# Fitting a nanobody to aspartate 1-decarboxylase

On the surface of bacterial aspartate 1-decarboxylase, a loop carrying two prolines and an arginine lies beside a helix and a second, methionine-bearing loop. This patch offers a binder hydrophobic side chains to lean on, with charged groups among them. Our design is a nanobody that covers it. Every structure and binding outcome here is computed, and none is measured.

The target sequence: MLFQILKSKIHRALVTDANVDYEGSVTLDLDLMEAAGLMTHEMVHIWDVTTGDRLYTYVMLPAPRGSGTVCINGSAAHRIKKGHIVILTSFVNLTLEEYKTHKAKKVLVDKNNKIVKVKEE

The starting nanobody: QVQLVESGGGLVQAGGSLRLSCAASGRTSSILIIAWFRQAPGKEREFVAAVDWLGILWYADSVKGRFTISRDNAKNTVFLQMNSLKPEDTAVYYCAAQVPLGGYIGPNVKDYWGQGTQVTVSS

Modelled complex:
């Protein structure tokens, strides 16, 4: 039996741009991807703290390291706008045995999406 | 392997312009992103601008409207046009390439760095 367990989250990131006309996805600073263990094309959930909206999409090819980029592309940009605060989460399917040693990564960022701390819990 | 060589730095008066060049050689077809960073004395290196393999452009807020990144037709040379220069733009400017390791991108990307070129803006 597999349980869907939190793998990582990026907590309260600032949306730096939102483009309705681009291919549906989210583009992230490579530093954020590495800290959260996110791969290109991996499914990610986006929880909009500003509006209460929730959706899921996939991670696009990285933005430049240190850019602070969190860019919402495609139809999600009708809901999630530049200047919104979001939580990005990812999940992994684990057996109960794997769960016993699993620690989720929680990435805390400042107002410029610079990583302040990475917790494993 | 990727090698990067910066050129075009120098001394310029505030309000002036400079054009930096980044020439890439080696396995350049593997480059995902070519970016400019800068580092002033006593400060952390900071992102300035980038272009990716699809031609998408990225700018730090501090340089938007003043700096323009571009790439030549062969995609082996990236330029940074710096206009309306300010004393706070004084730094060593570095070119960097983000290159995927193995068969997938992120978290496995390696950066290659040039040696840097000095830009000094006098008041």

Numbering runs sequentially along each chain, with no antibody scheme. In the starting model, the binder's three variable loops, CDR1 to CDR3, engage the target's Leu61 to Thr69 stretch, helped by framework residues Phe37 and Phe47. CDR3 also reaches the helix. Each candidate is built on and compared with the reference, meaning the best design so far.

## W58F/G106L

The binder's Trp58, in CDR2, rests on the target's Ala63, Pro64 and Thr69. Gly106, in CDR3, grazes target residues Leu30, Met33, Leu38, Met39 and Thr40. This candidate shrinks the first to phenylalanine and enlarges the second to leucine.

Predicted affinity decreases relative to the reference, and the model finds no reliable binding arrangement. The smaller ring may cover too little, or leucine may crowd a close approach, but the pair cannot tell us which.

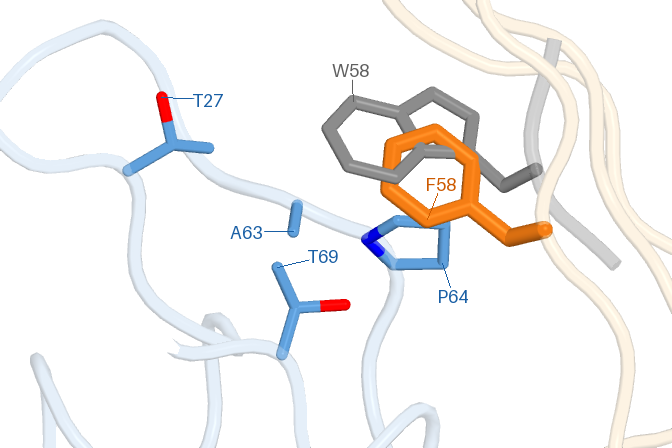
W58F beside the target's Thr27, Ala63, Pro64 and Thr69, with the old side chain in gray, the new one in orange and target residues in blue. Dashes in these pictures mark polar contacts in a single prediction; the description keeps to bonds found in a majority of the models.

## L32I

Leu32, in the binder's CDR1, lies against the target's Pro62. Isoleucine moves its branch closer to the backbone.

The L32I form is predicted to perform on a par with the reference. Ile32 only brushes Pro62, suggesting that a snug fit here is not essential. We keep leucine.

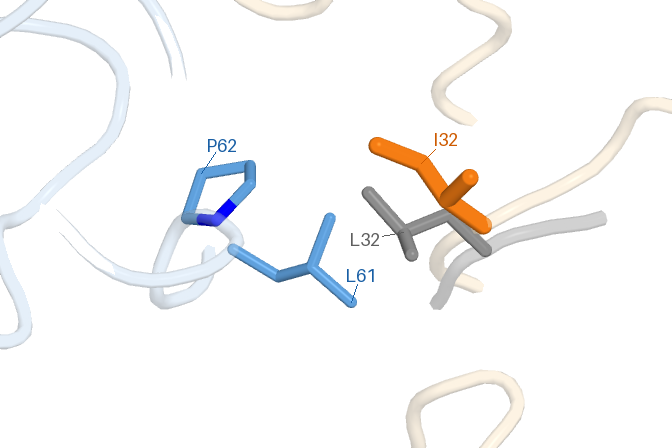
L32I with the target's Leu61 and Pro62.

## W58L

Here leucine replaces the binder's Trp58, removing the aromatic surface that covers the target's Ala63, Pro64 and Thr69.

The computed call is a large loss, with no dependable model of the complex. Since this edit stands alone, it shows that the position matters. Proline rings stack well against aromatic faces, and leucine probably cannot replace tryptophan's broad cover over Pro64 and its neighbours.

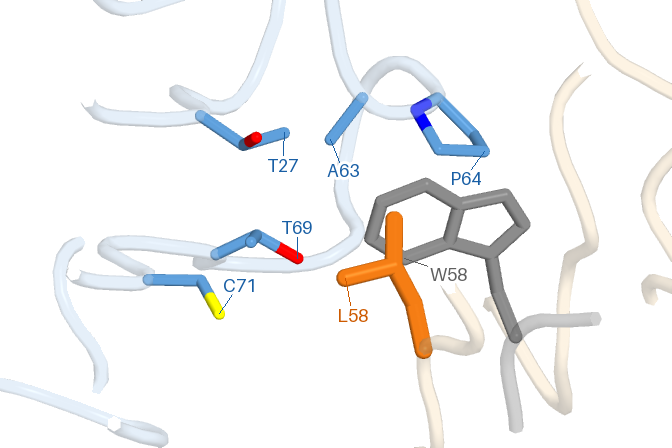
W58L with the target's Thr27, Ala63, Pro64, Thr69 and Cys71.

## I105Y

Ile105, in the binder's CDR3, nestles against the target's Leu61 and Pro62. Tyrosine brings a longer, flatter side chain with a polar tip.

With I105Y installed, the nanobody is expected to be an inferior binder. Its placement becomes uncertain, so we have no new contacts to read. The site may suit a compact hydrocarbon better than a rigid ring.

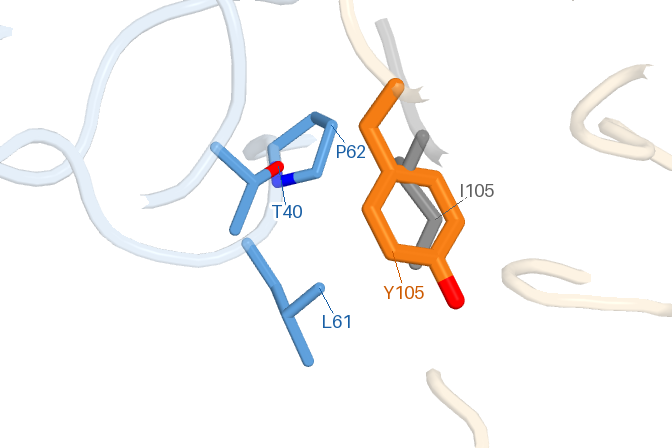
I105Y with the target's Thr40, Leu61 and Pro62.

## Q98E/G106Y

The binder's Gln98, in CDR3, touches the target's Leu30 and hydrogen-bonds to the backbone of Arg65. It becomes glutamate, while Gly106, skimming the helix and the Met39 loop, becomes tyrosine.

Modelled affinity declines from the reference, and no convincing complex emerges. Glutamate cannot donate a hydrogen bond as glutamine can, and it puts a charge beside Leu30. Tyrosine may simply be too big. Either could be responsible.

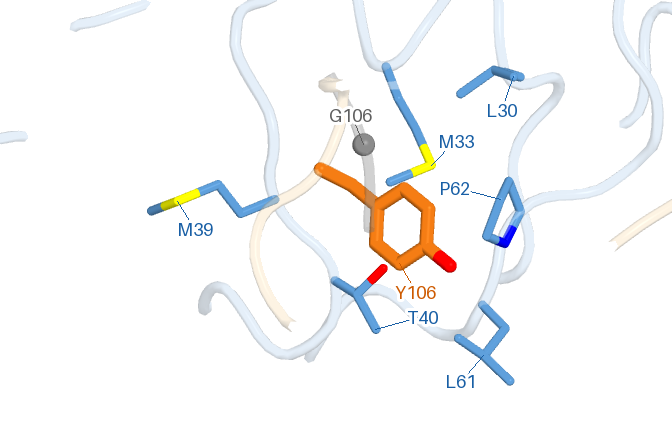
G106Y with the target's Leu30, Met33, Met39, Thr40, Leu61 and Pro62.

## L32M

This candidate swaps the binder's Leu32, which contacts the target's Pro62, for flexible, unbranched methionine.

Predicted affinity is neither gained nor lost. Met32 settles against Pro62 much as leucine does. With three similarly sized hydrophobic residues faring alike, the position seems tolerant of shape. Leucine stays.

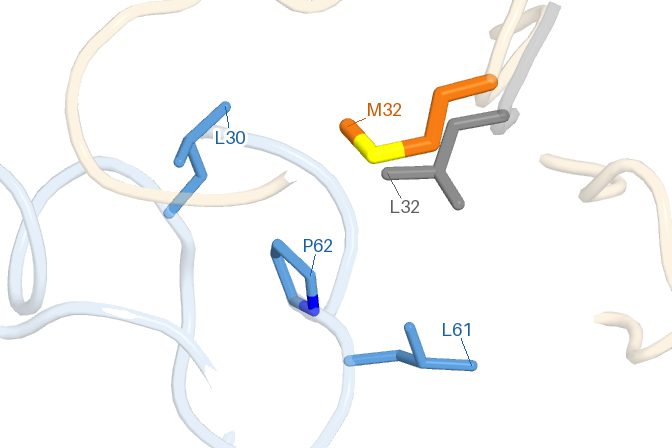
L32M with the target's Leu30, Leu61 and Pro62.

## V109Q

Val109, in the binder's CDR3, meets Leu30 on the target's helix. Glutamine is longer and ends in a polar amide.

Computed affinity decreases sharply, and the model cannot place the binder with confidence. An amide is a poor partner for leucine, and the edit may also disturb how CDR3 folds.

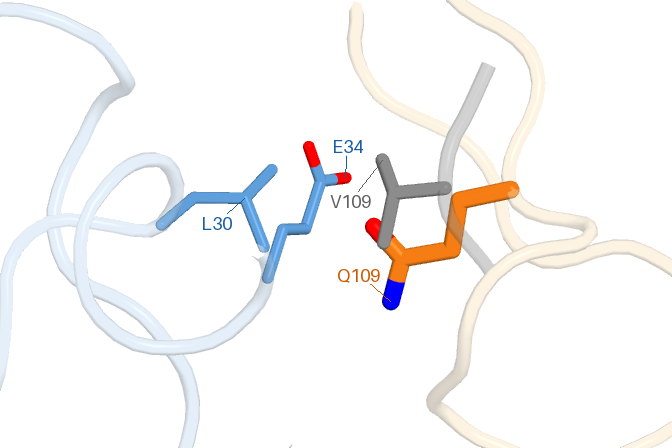
V109Q near the target's Leu30 and Glu34, with the variant laid onto the earlier design's pose.

## V109A

Alanine keeps the binder's position 109 nonpolar but trims the two methyl groups with which valine reaches toward the target's Leu30.

The V109A form is predicted to perform worse than the reference, though the drop is smaller than with glutamine. Its binding arrangement is also unresolved. Together, the two edits suggest that this spot prefers some hydrophobic bulk, whether to meet the target or to support the loop.

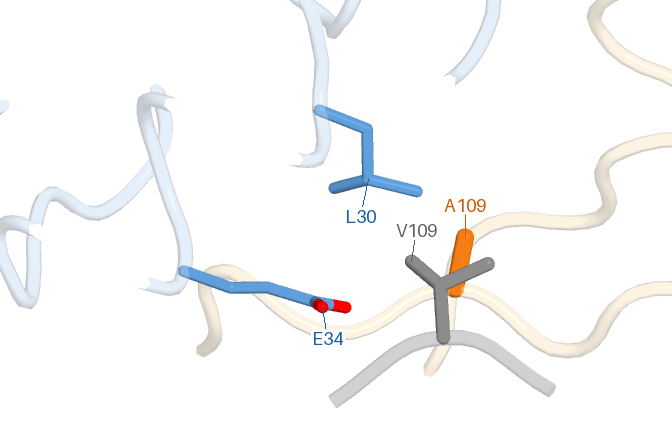
V109A with the target's Leu30 and Glu34.

## W58F/I105T

Phenylalanine again replaces the binder's Trp58 over the target's Ala63, Pro64 and Thr69. Threonine replaces Ile105, which leans on the target's Leu61 and Pro62.

The predicted call is a loss, without a trustworthy pose. Both edits remove hydrophobic surface, and threonine adds a hydroxyl in nonpolar surroundings. W58F has now appeared in two losing pairs, but its own share is unknown.

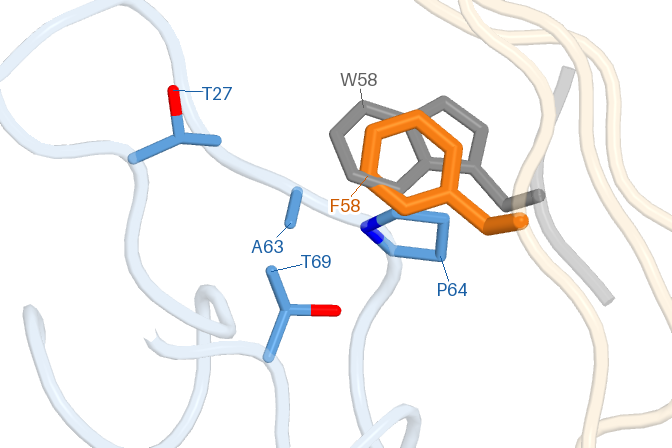
The W58F edit of this pair, with the target's Thr27, Ala63, Pro64 and Thr69.

## D111T

Asp111, in the binder's CDR3, forms a salt bridge with the target's Arg65. Threonine is polar but uncharged.

With D111T installed, the nanobody is expected to be a far inferior binder, and no clear docking arrangement survives. Losing the charge that pairs with Arg65 is the likely cause, although threonine also changes the shape.

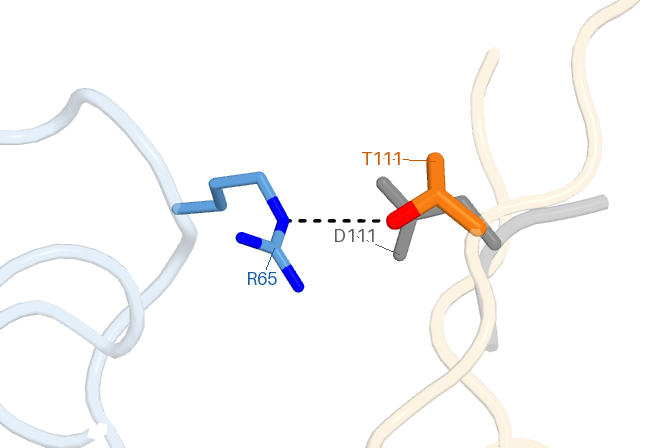
D111T with the target's Arg65.

## L54N/G106A

Leu54, in the binder's CDR2, has no lasting contact with the target and becomes asparagine. Gly106, in light touch with the target's Leu30, Met33 and Leu38 to Thr40, gains a methyl group as alanine.

Modelled affinity shows a large improvement, and this candidate becomes the reference. Asn54 still has no steady partner, and Ala106 only grazes Leu38 and Met39, so the contacts do not explain the gain. Alanine might stiffen CDR3 while fitting where leucine and tyrosine may not, or asparagine might suit the CDR2 turn. Neither edit can claim the credit alone.

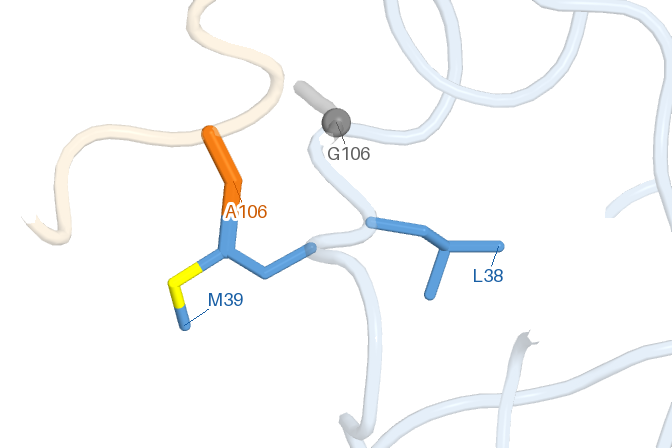
G106A near the target's Leu38 and Met39, with the old binder laid onto the new pose.

## Q98V

On the L54N/G106A background, valine replaces the binder's Gln98, whose side chain touches the target's Leu30 and bonds to the Arg65 backbone.

Predicted affinity is gained, and Q98V joins the reference. Val98 keeps the Leu30 contact and gives up the hydrogen bond. Elsewhere in CDR3, Ala106 forms a backbone-to-backbone hydrogen bond with the target's Thr40 and meets Pro62, Pro107 presses on Met39, and Val109 leaves Leu30. A compact hydrophobic residue probably suits Leu30 better than a polar one and lets the loop reseat.

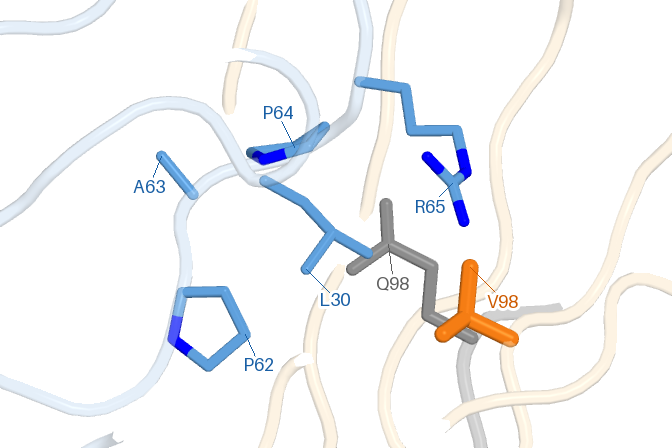
Q98V with the target's Leu30, Pro62, Ala63, Pro64 and Arg65.

## D111N

In the current reference, the binder's Asp111 both rests against the target's Arg65 and forms a salt bridge with it. Asparagine keeps nearly the same shape without the charge.

Computed affinity decreases steeply, leaving no reliable pose. Two different neutral replacements have now fared badly, and this close mimic points to the negative charge as the feature that counts.

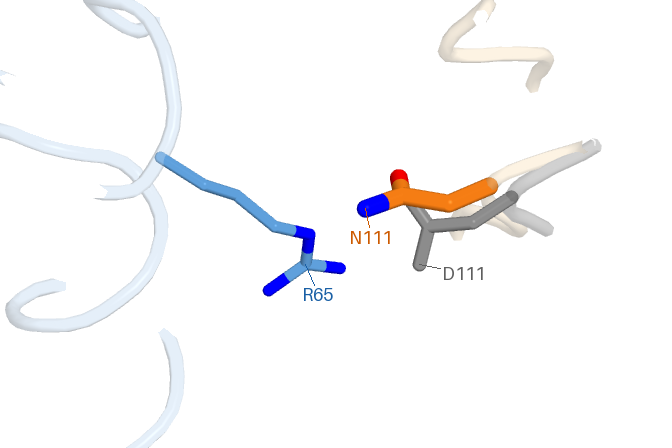
D111N near the target's Arg65, with the variant laid onto the earlier design's pose.

## Y104P

Tyr104, in the binder's CDR3, makes no persistent contact with the target. Proline replaces it with a small ring that restricts the backbone.

The Y104P form is predicted to perform better than the reference and takes its place. Pro104 sits against the target's Met39. Neighbouring Ile105 now hydrogen-bonds through its backbone to the target's Thr40, including a backbone-to-backbone bond, and packs against Pro62. Ala106 gives up its own links to those two residues, and Pro107 leaves the target's Glu34. Proline plausibly adds a hydrophobic contact while holding the loop in a shape that presents Ile105 to Thr40.

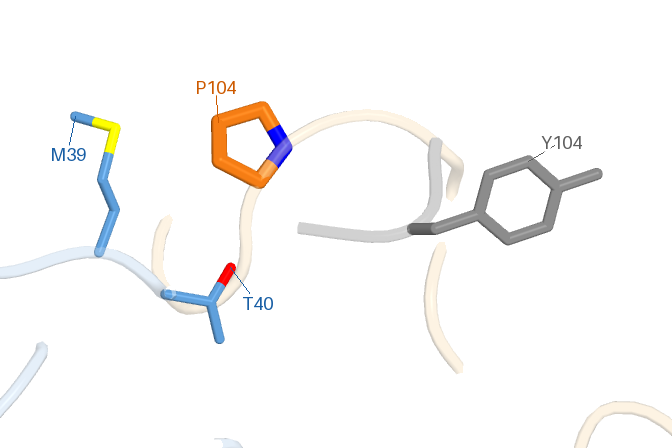
Y104P near the target's Met39 and Thr40, with the old binder laid onto the new pose.

## I33L/V98A

The binder's Ile33, in CDR1, spans the target's Pro62 and Pro64, while Val98 contacts the target's Leu30. They become leucine and alanine.

The predicted call is a large loss, so neither edit is kept. Leu33 retains only Pro64, Ala98 has no steady contact, and Ile105 loses its hydrogen bonds to Thr40. Other contacts appear but evidently fail to compensate: the binder's Trp58 hydrogen-bonds to Thr69, Pro107 returns to Glu34, and Val109 to Leu30. Thinner packing may let CDR3 slip, though the two edits cannot be separated.

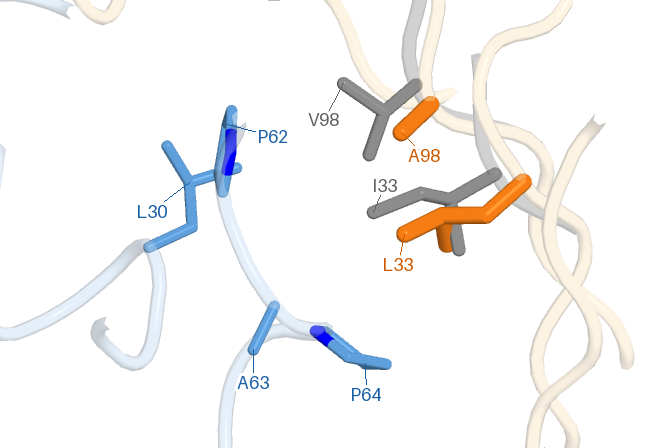
I33L/V98A with the target's Leu30, Pro62, Ala63 and Pro64.

## The final design

The best design is L54N/Q98V/Y104P/G106A. It is predicted to bind far better than the start, with a confidently modelled interface.

Its sequence: QVQLVESGGGLVQAGGSLRLSCAASGRTSSILIIAWFRQAPGKEREFVAAVDWNGILWYADSVKGRFTISRDNAKNTVFLQMNSLKPEDTAVYYCAAVVPLGGPIAPNVKDYWGQGTQVTVSS

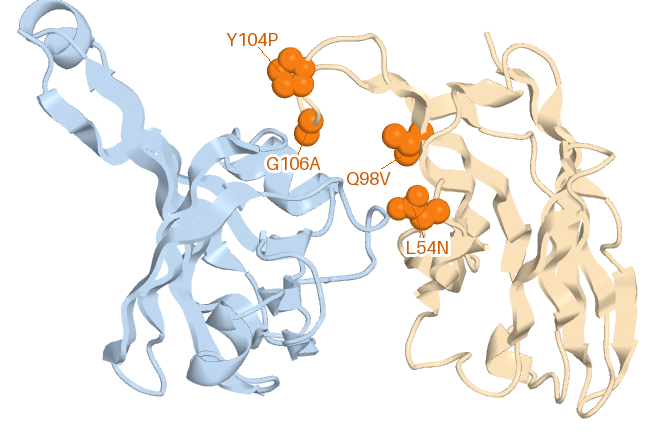
The whole final complex, with the target in pale blue, the binder in pale orange and side chains that differ from the start as orange spheres.

## What this target wants

The predictions favor broad hydrophobic cover over the target's proline-bearing loop. The binder's Trp58, Phe47, Ala50 and Ile33 gather around Pro64, while Trp53 meets Leu61 and Phe37 meets Arg65. Position 58 does best with its large aromatic ring, whereas position 32 accepts leucine, isoleucine or methionine beside Pro62. The target's Arg65 calls for a negative partner, supplied by the binder's Asp111.

Elsewhere in CDR3, the models favor compact nonpolar residues: Val98 against the target's Leu30, Pro104 against Met39, and Ile105 against Pro62 with its backbone bonded to Thr40. Ala106 ends up against Met33 and Glu34 on the helix, though its benefit is never separated from that of Asn54. Val109 is worth keeping, even without a target contact in the final model.

The predictions argue against neutralizing Asp111, putting leucine at 58 or tyrosine at 105, and making 109 smaller or polar. Bulky residues at 106, glutamate or alanine at 98, threonine at 105, phenylalanine at 58 and leucine at 33 also look unpromising, but that evidence comes only from paired edits.